The binder covers a mostly helical surface of the DUF1311 domain-containing protein from Pontixanthobacter luteolus, where leucines, a tyrosine and a valine lie among many charged and polar side chains. It is a 94-residue minibinder that meets this target with its second and third helices and nearby loops. Nothing here is assayed: structures and effects on binding are all computed predictions.

Target sequence: MLISSILLSLSTPEHPDTLNCAEIVDDDLATMCARDRLTESSAALKSEYVKMLELMNRIDEDGQPVGFVSDITATEEFGRAHGNWLNYRDFHCYFEGRLSKGALRIPSTILLCRARMNWEKTDQFRDYQIMARDHK

Starting binder: MSDLKISKEDFREIILALSLVAFNSEDPADGGMRLNGALVFVAELVENKEKRKKVFDVGNKMVVELLKKGDKISDEEIEEVVDKYFEKILEILD

Structure prediction before any mutation:
Amino acid sequence: MLISSILLSLSTPEHPDTLNCAEIVDDDLATMCARDRLTESSAALKSEYVKMLELMNRIDEDGQPVGFVSDITATEEFGRAHGNWLNYRDFHCYFEGRLSKGALRIPSTILLCRARMNWEKTDQFRDYQIMARDHK
Amino acid sequence: MSDLKISKEDFREIILALSLVAFNSEDPADGGMRLNGALVFVAELVENKEKRKKVFDVGNKMVVELLKKGDKISDEEIEEVVDKYFEKILEILD
Repeated sequence: MLISSILLSLSTPEHPDTLNCAEIVDDDLATMCARDRLTESSAALKSEYVKMLELMNRIDEDGQPVGFVSDITATEEFGRAHGNWLNYRDFHCYFEGRLSKGALRIPSTILLCRARMNWEKTDQFRDYQIMARDHK
Repeated sequence: MSDLKISKEDFREIILALSLVAFNSEDPADGGMRLNGALVFVAELVENKEKRKKVFDVGNKMVVELLKKGDKISDEEIEEVVDKYFEKILEILD
């Protein structure tokens, strides 16, 4: 039981472990590591974002559900929501960077924060896509 | 009758400029996603609400294609995609 709890704790999400970069002592190397994690997470987020837009377009083409009337398309609602989230992510990660243990650590902290949030949003998009299939 | 608050040529140039800025940014994935959000406001230059929705939907499909072409898309490729979708926008405005 204790070993199983430790293994579950060590079994981080299937996404790259951003904590590994945070453990790098050399600040420049930590930043390089963090940029790679951000690049990986941005690619994943972009991939799922495209799928979300295609899903919203299909919803709009199917017309409004019975009893629901909106002047705004699902595609527009999603686009506005994600745009706001991108701004939230950026400001959040900037203030999280201020919690770093020194000025030279700030860049990697910000980049890892963005990578982490990108993966969380990516997972959320994947869940929405599953939800949409299950309601057919 | 024109439903557009500006000339069609200026409308194309705005969409092209925004697309070039987005996909020449430091993070083109973020840039493309932000472009889609900005197109909401660009579409408001179309006064007719029905046409505005259709123009935004075409702009959305343009952004999807640009994002799928990847982070190393050239300025020439961006313009080609913009022009392809702008012809669809012109059809809606006519």

Each mutant is built on and compared with the template, meaning the best design so far. Residues belong to the binder unless identified as the target's.

Is Glu44 to Arg, with Gly70 to Asn, predicted to weaken or strengthen binding?

Result: Neither; predicted binding is steady, and the template stays. Glu44 in helix 2 only grazes target Arg80, and arginine puts a like charge beside it. Loop residue 70 loses its faint contact with target Lys46. Both original contacts are marginal, which may explain the tolerance.

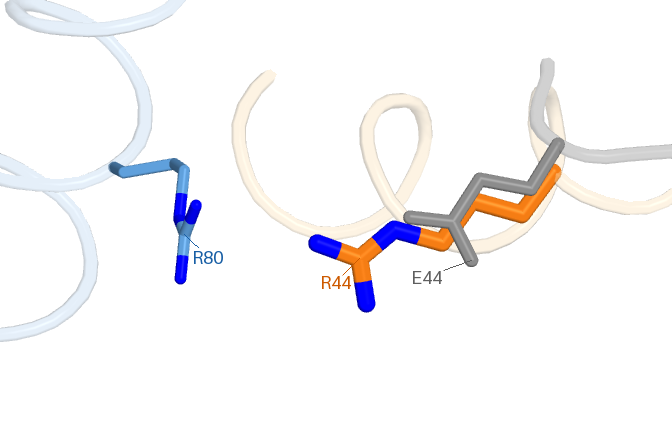
Glu44 to Arg near target Arg80, with the old side chain gray, the new one orange and the target residue blue. These views use one predicted model apiece and draw its polar contacts as dashes; the text counts only contacts that most of the models share.

Does the Phe56 to Tyr mutant gain or lose predicted affinity?

Result: Neither; it is about unchanged, and the mutation is not kept. Both rings rest against target Thr75 and Glu76 from helix 3, and the added hydroxyl finds no hydrogen-bond partner on the target.

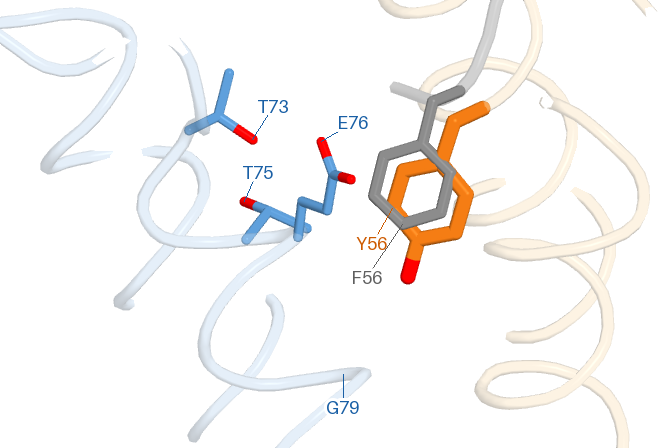
Phe56 to Tyr beside target Thr73, Thr75, Glu76 and Gly79.

Do Met33 to Ile and Lys53 to Arg improve modelled recognition of the target?

Result: No, it worsens greatly. In the template, Met33 of helix 2 nestles among target Leu45, Tyr49, His82 and Leu86, while Lys53 of helix 3 hydrogen-bonds to the backbone of target Asp71 and touches target Thr73. The mutant cannot be placed reliably. Branched isoleucine may fit less well than long, flexible methionine, but the two mutations are not separated.

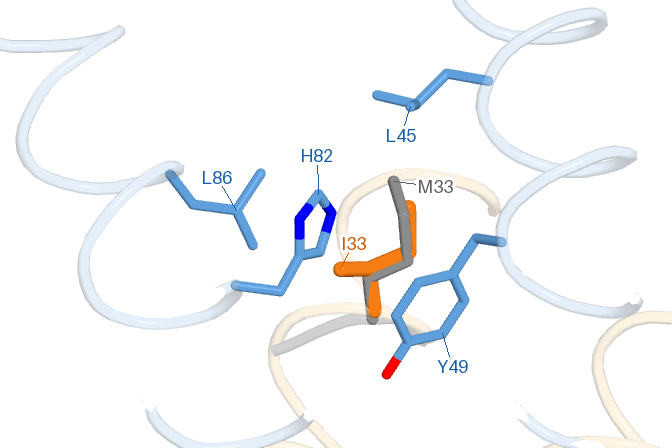
Met33 to Ile among target Leu45, Tyr49, His82 and Leu86.

Is Lys61 to Tyr, with Val64 to Trp, an upgrade?

Result: No, a predicted downgrade. On helix 3, Lys61 has no lasting target contact, whereas Val64 sits against target Leu53. Tryptophan could be too bulky for that spot, although the mutant's placement is uncertain and the tyrosine may contribute.

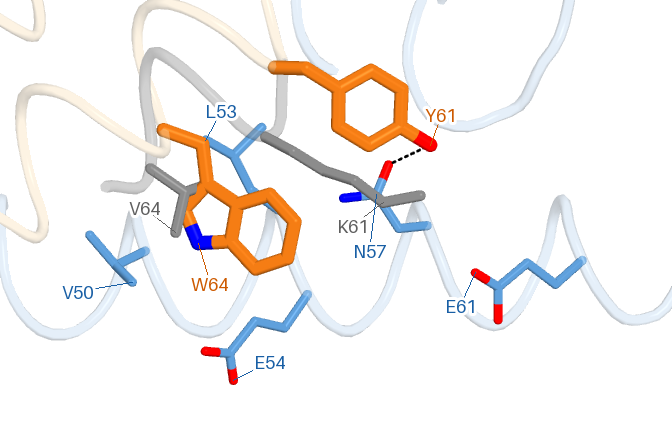
Val64 to Trp and Lys61 to Tyr facing target Val50, Leu53, Glu54, Asn57 and Glu61.

Does Phe56 to Ala weaken or strengthen computed binding?

Result: Neither; it holds steady, so Phe56 stays. Alanine gives up the ring's contacts with target Thr75 and Glu76, and Val40 loses touch with target Arg80. Since tyrosine and alanine both serve about as well, the ring appears to contribute little.

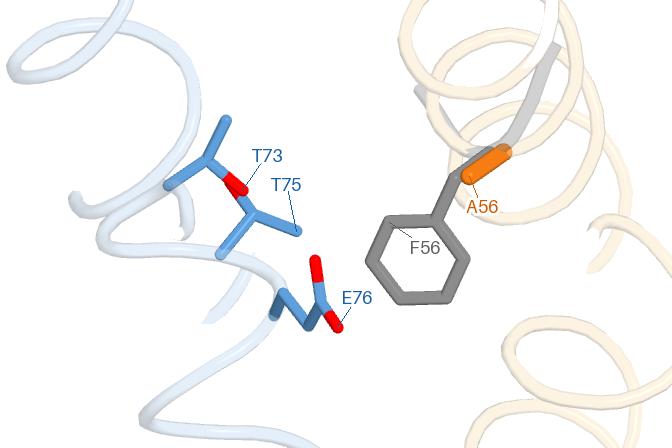
Phe56 to Ala beside target Thr73, Thr75 and Glu76.

Does the mutant combining Met33 to Glu and Arg34 to Gln gain or lose affinity?

Result: It loses a great deal of predicted affinity. Arg34 in helix 2 normally lies against target Leu86, hydrogen-bonds to target Asn87 and forms a salt bridge with target Asp90. Glutamine cannot supply that charge, and glutamate would bring a charge into methionine's largely hydrophobic niche. Either could explain why no convincing complex emerges.

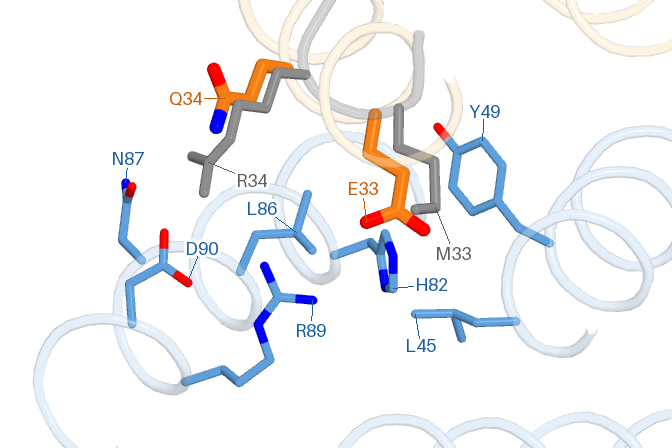
Met33 to Glu and Arg34 to Gln, laid onto the template's pose, near target Leu45, Tyr49, His82, Leu86 and Asp90.

Does Arg34 to Lys confer improved recognition?

Result: No; predicted recognition is essentially unaffected, and Arg34 stays. Lysine keeps the contact with target Leu86 and the salt bridge to target Asp90, still near the like charge of target Arg89. The hydrogen bond to target Asn87 goes, as does the bridge from Asp27 to target Arg114. A positive charge on a long chain seems to suffice.

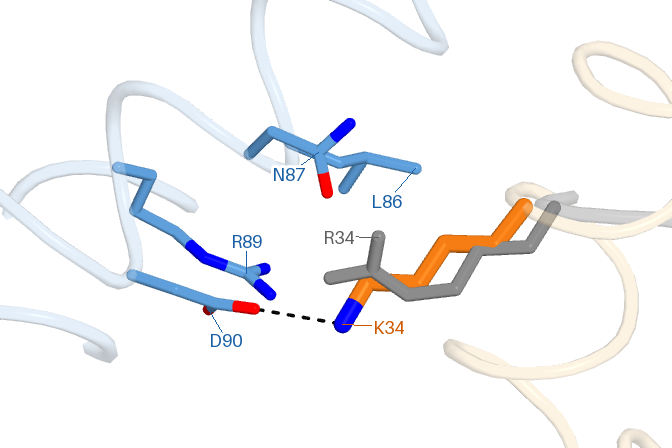
Arg34 to Lys beside target Leu86, Asn87, Arg89 and Asp90.

Is Asn60 to Met an upgrade?

Result: No, more of a sidegrade in the prediction, and it is not kept. Either side chain leans on target Thr75 from helix 3, so the more hydrophobic methionine finds no new partner. Asp27 again loses its bridge to target Arg114, at no evident cost.

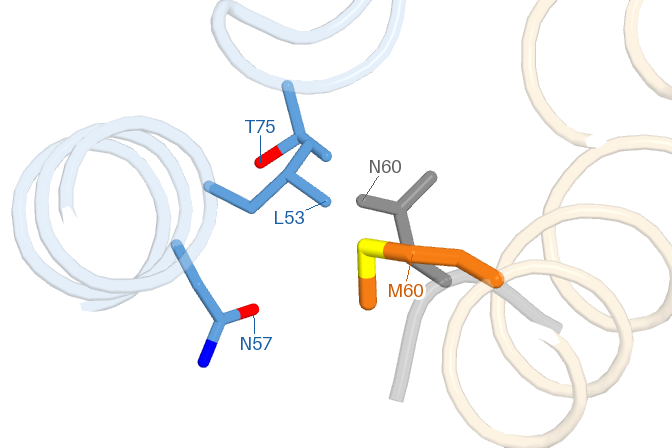
Asn60 to Met near target Leu53, Asn57 and Thr75.

Do Arg34 to Tyr and Asp71 to Pro weaken or strengthen binding?

Result: They weaken predicted binding. The pair removes the charges behind two salt bridges, from Arg34 to target Asp90 and from the binder's loop residue Asp71 to target Lys46. Proline also restricts the backbone. With no dependable model of the mutant complex, these remain possible causes.

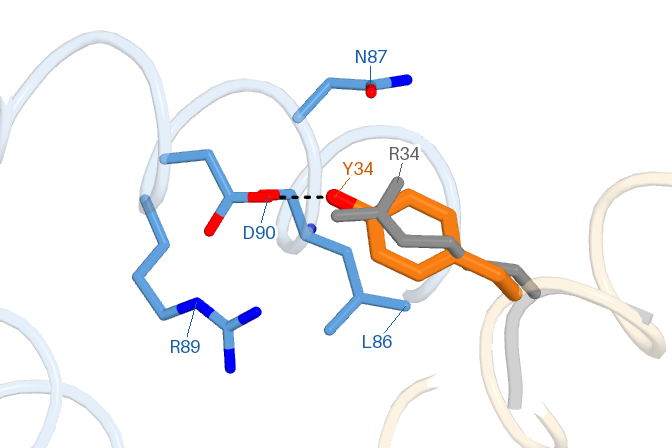
Arg34 to Tyr beside target Leu86, Asn87, Arg89 and Asp90.

Does the Gly37 to Tyr mutant gain or lose affinity?

Result: It gains predicted affinity and becomes the template. Gly37 in helix 2 scarcely reaches target Gly79. Tyrosine lies against target Arg80 and Gly83 and hydrogen-bonds to target Asn84. Having no side chain, target Gly83 plausibly leaves room for the ring. The gain comes despite loss of the bridge from Asp27 to target Arg114.

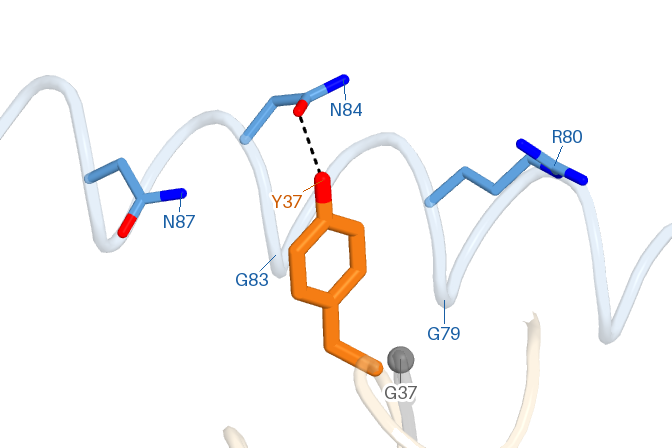
Gly37 to Tyr against target Gly79, Arg80, Gly83, Asn84 and Asn87.

Do Asp30 to Gln and Arg34 to Leu improve recognition?

Result: No, modelled recognition worsens sharply. In the template, Asp30 of helix 2 pairs with target Arg89 and Arg114, and Arg34 with target Asp90. Neutral replacements can form none of these salt bridges, which probably explains the lack of a credible binding arrangement. Each mutation's share is unknown.

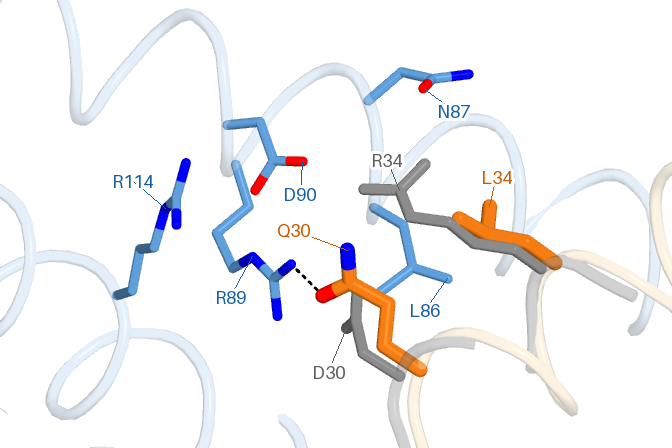
Asp30 to Gln and Arg34 to Leu facing target Leu86, Asn87, Arg89, Asp90 and Arg114.

Is Glu26 to Gln, with Leu67 to Gln, an upgrade?

Result: No, a large predicted downgrade. Loop residue Glu26 merely brushes target Arg35. Leu67 in helix 3 fits against target Lys46, Tyr49 and Val50, and its backbone hydrogen-bonds to that lysine. A polar amide on this greasy patch is the likelier culprit, but it is not tested alone and the mutant's position is unresolved.

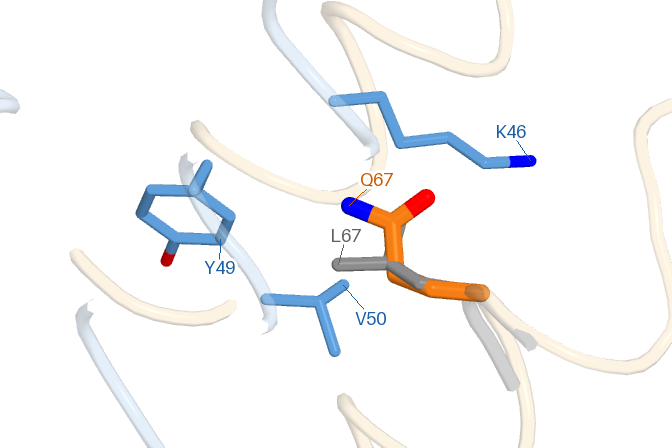
Leu67 to Gln against target Lys46, Tyr49 and Val50.

Do Arg34 to Tyr and Tyr37 to Lys weaken or strengthen binding?

Result: They greatly weaken computed binding. Tyr34 touches target Leu86 and hydrogen-bonds to its backbone and to target Asp90, but the salt bridge and the bond to target Asn87 are gone. Lys37 still reaches target Gly83 and Asn84 but no longer rests on target Arg80. Hydrogen bonds apparently cannot make up for losing both the charge pair and the ring at 37.

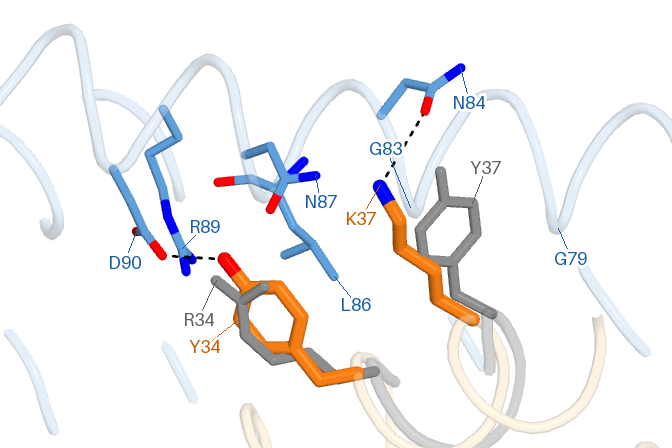
Arg34 to Tyr and Tyr37 to Lys along target Gly83, Asn84, Leu86, Asn87 and Asp90.

Does the mutant carrying Asn36 to Lys and Asn48 to Asp gain or lose affinity?

Result: It loses predicted affinity. Asn36 in helix 2 hydrogen-bonds to target Tyr49, whereas lysine only lies against target Tyr49 and Leu53. Two more of the template's hydrogen bonds disappear, from Lys53 to the backbone of target Asp71 and from Asn60 to target Asn57. Loop residue 48 has no stable target contact in either form, so suspicion falls on Lys36, without proof.

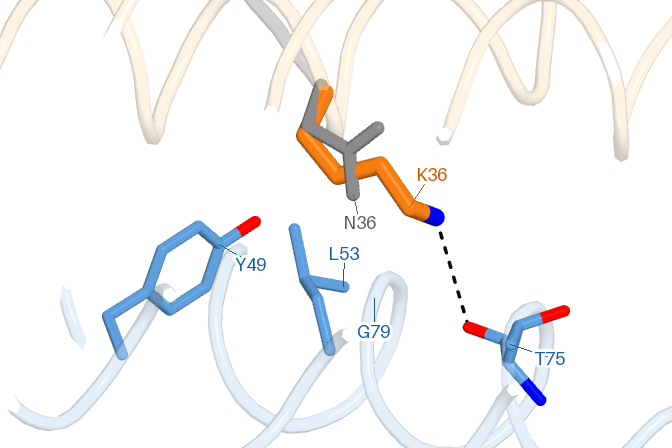
Asn36 to Lys near target Tyr49, Leu53, Thr75 and Gly79.

Does Val40 to Ile confer improved recognition?

Result: Yes, predicted recognition improves, and this mutant becomes the template. Isoleucine in helix 2 keeps valine's contacts with target Glu76 and Arg80 and adds target Gly79. Its extra carbon probably fills a small space over that glycine.

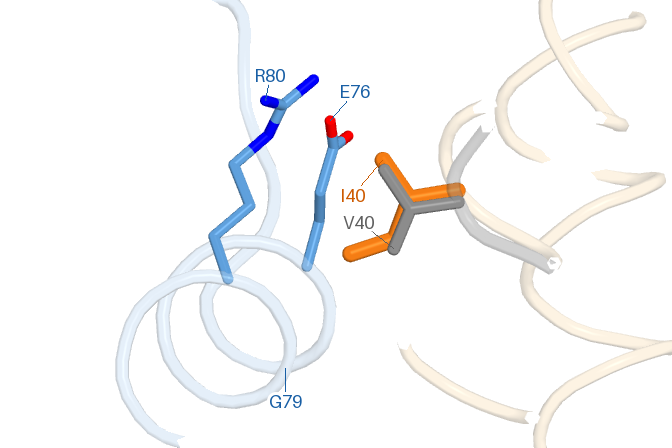
Val40 to Ile against target Glu76, Gly79 and Arg80.

Is Asp57 to Asn, with Asn60 to Ala, an upgrade?

Result: Yes, a predicted upgrade, and both helix 3 mutations are kept. Binder Asp57 hardly touches target Asn57, whereas its replacement hydrogen-bonds to target Asp60 and Thr73 and rests on that threonine. A neutral amide should suit an acidic neighbour better than a carboxylate does. Ala60 surrenders the hydrogen bond to target Asn57 and only skims that residue and target Leu53 and Thr75. Meanwhile, Lys53 gains contact with target Thr73, and Lys61 meets target Asn57 and forms a salt bridge with target Glu61. The credit belongs to the pair.

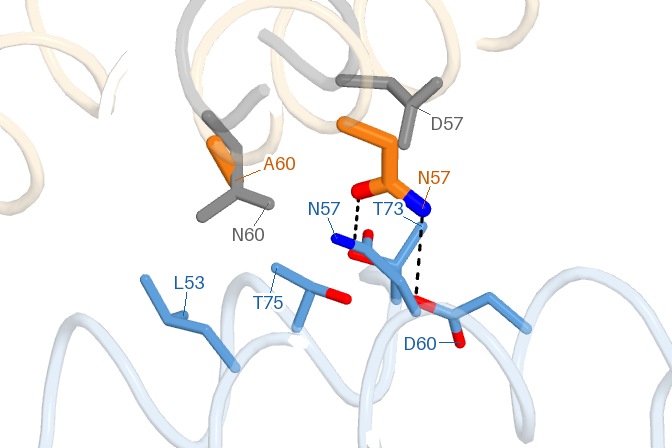
Asp57 to Asn and Asn60 to Ala facing target Leu53, Asn57, Asp60, Thr73 and Thr75.

The best design carries Gly37 to Tyr, Val40 to Ile, Asp57 to Asn and Asn60 to Ala. It is predicted to be far better than the starting binder, with a confidently modelled interface.

Final binder: MSDLKISKEDFREIILALSLVAFNSEDPADGGMRLNYALIFVAELVENKEKRKKVFNVGAKMVVELLKKGDKISDEEIEEVVDKYFEKILEILD

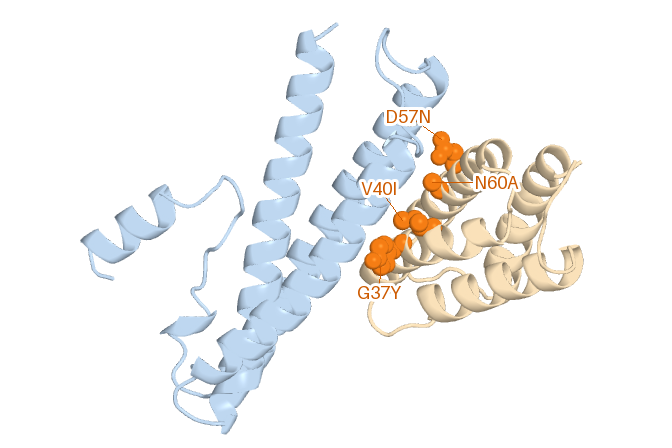
The whole final complex, with the target pale blue, the binder pale orange and side chains that differ from the start as orange spheres.

Against this target, the predictions favor hydrophobic anchors near target Tyr49, namely a flexible methionine at 33 and leucine at 67, with Asn36 supplying a hydrogen bond. They also favor matched charges: an acid at 30 for target Arg89 and Arg114, and arginine or lysine at 34 for target Asp90. These preferences rest mostly on paired mutations. The clearest single gains come from covering the target's helical glycines, with tyrosine at 37 and isoleucine at 40. Near target Asp60, a neutral amide at 57 together with a small residue at 60 is preferred.

Position 56 tolerates either a ring or alanine, and the bridge from Asp27 to target Arg114 seems dispensable. The predictions caution against combinations that put branching or charge at 33, neutralize 30 or 34, place lysine at 36 or 37, crowd 64 with tryptophan or make 67 polar.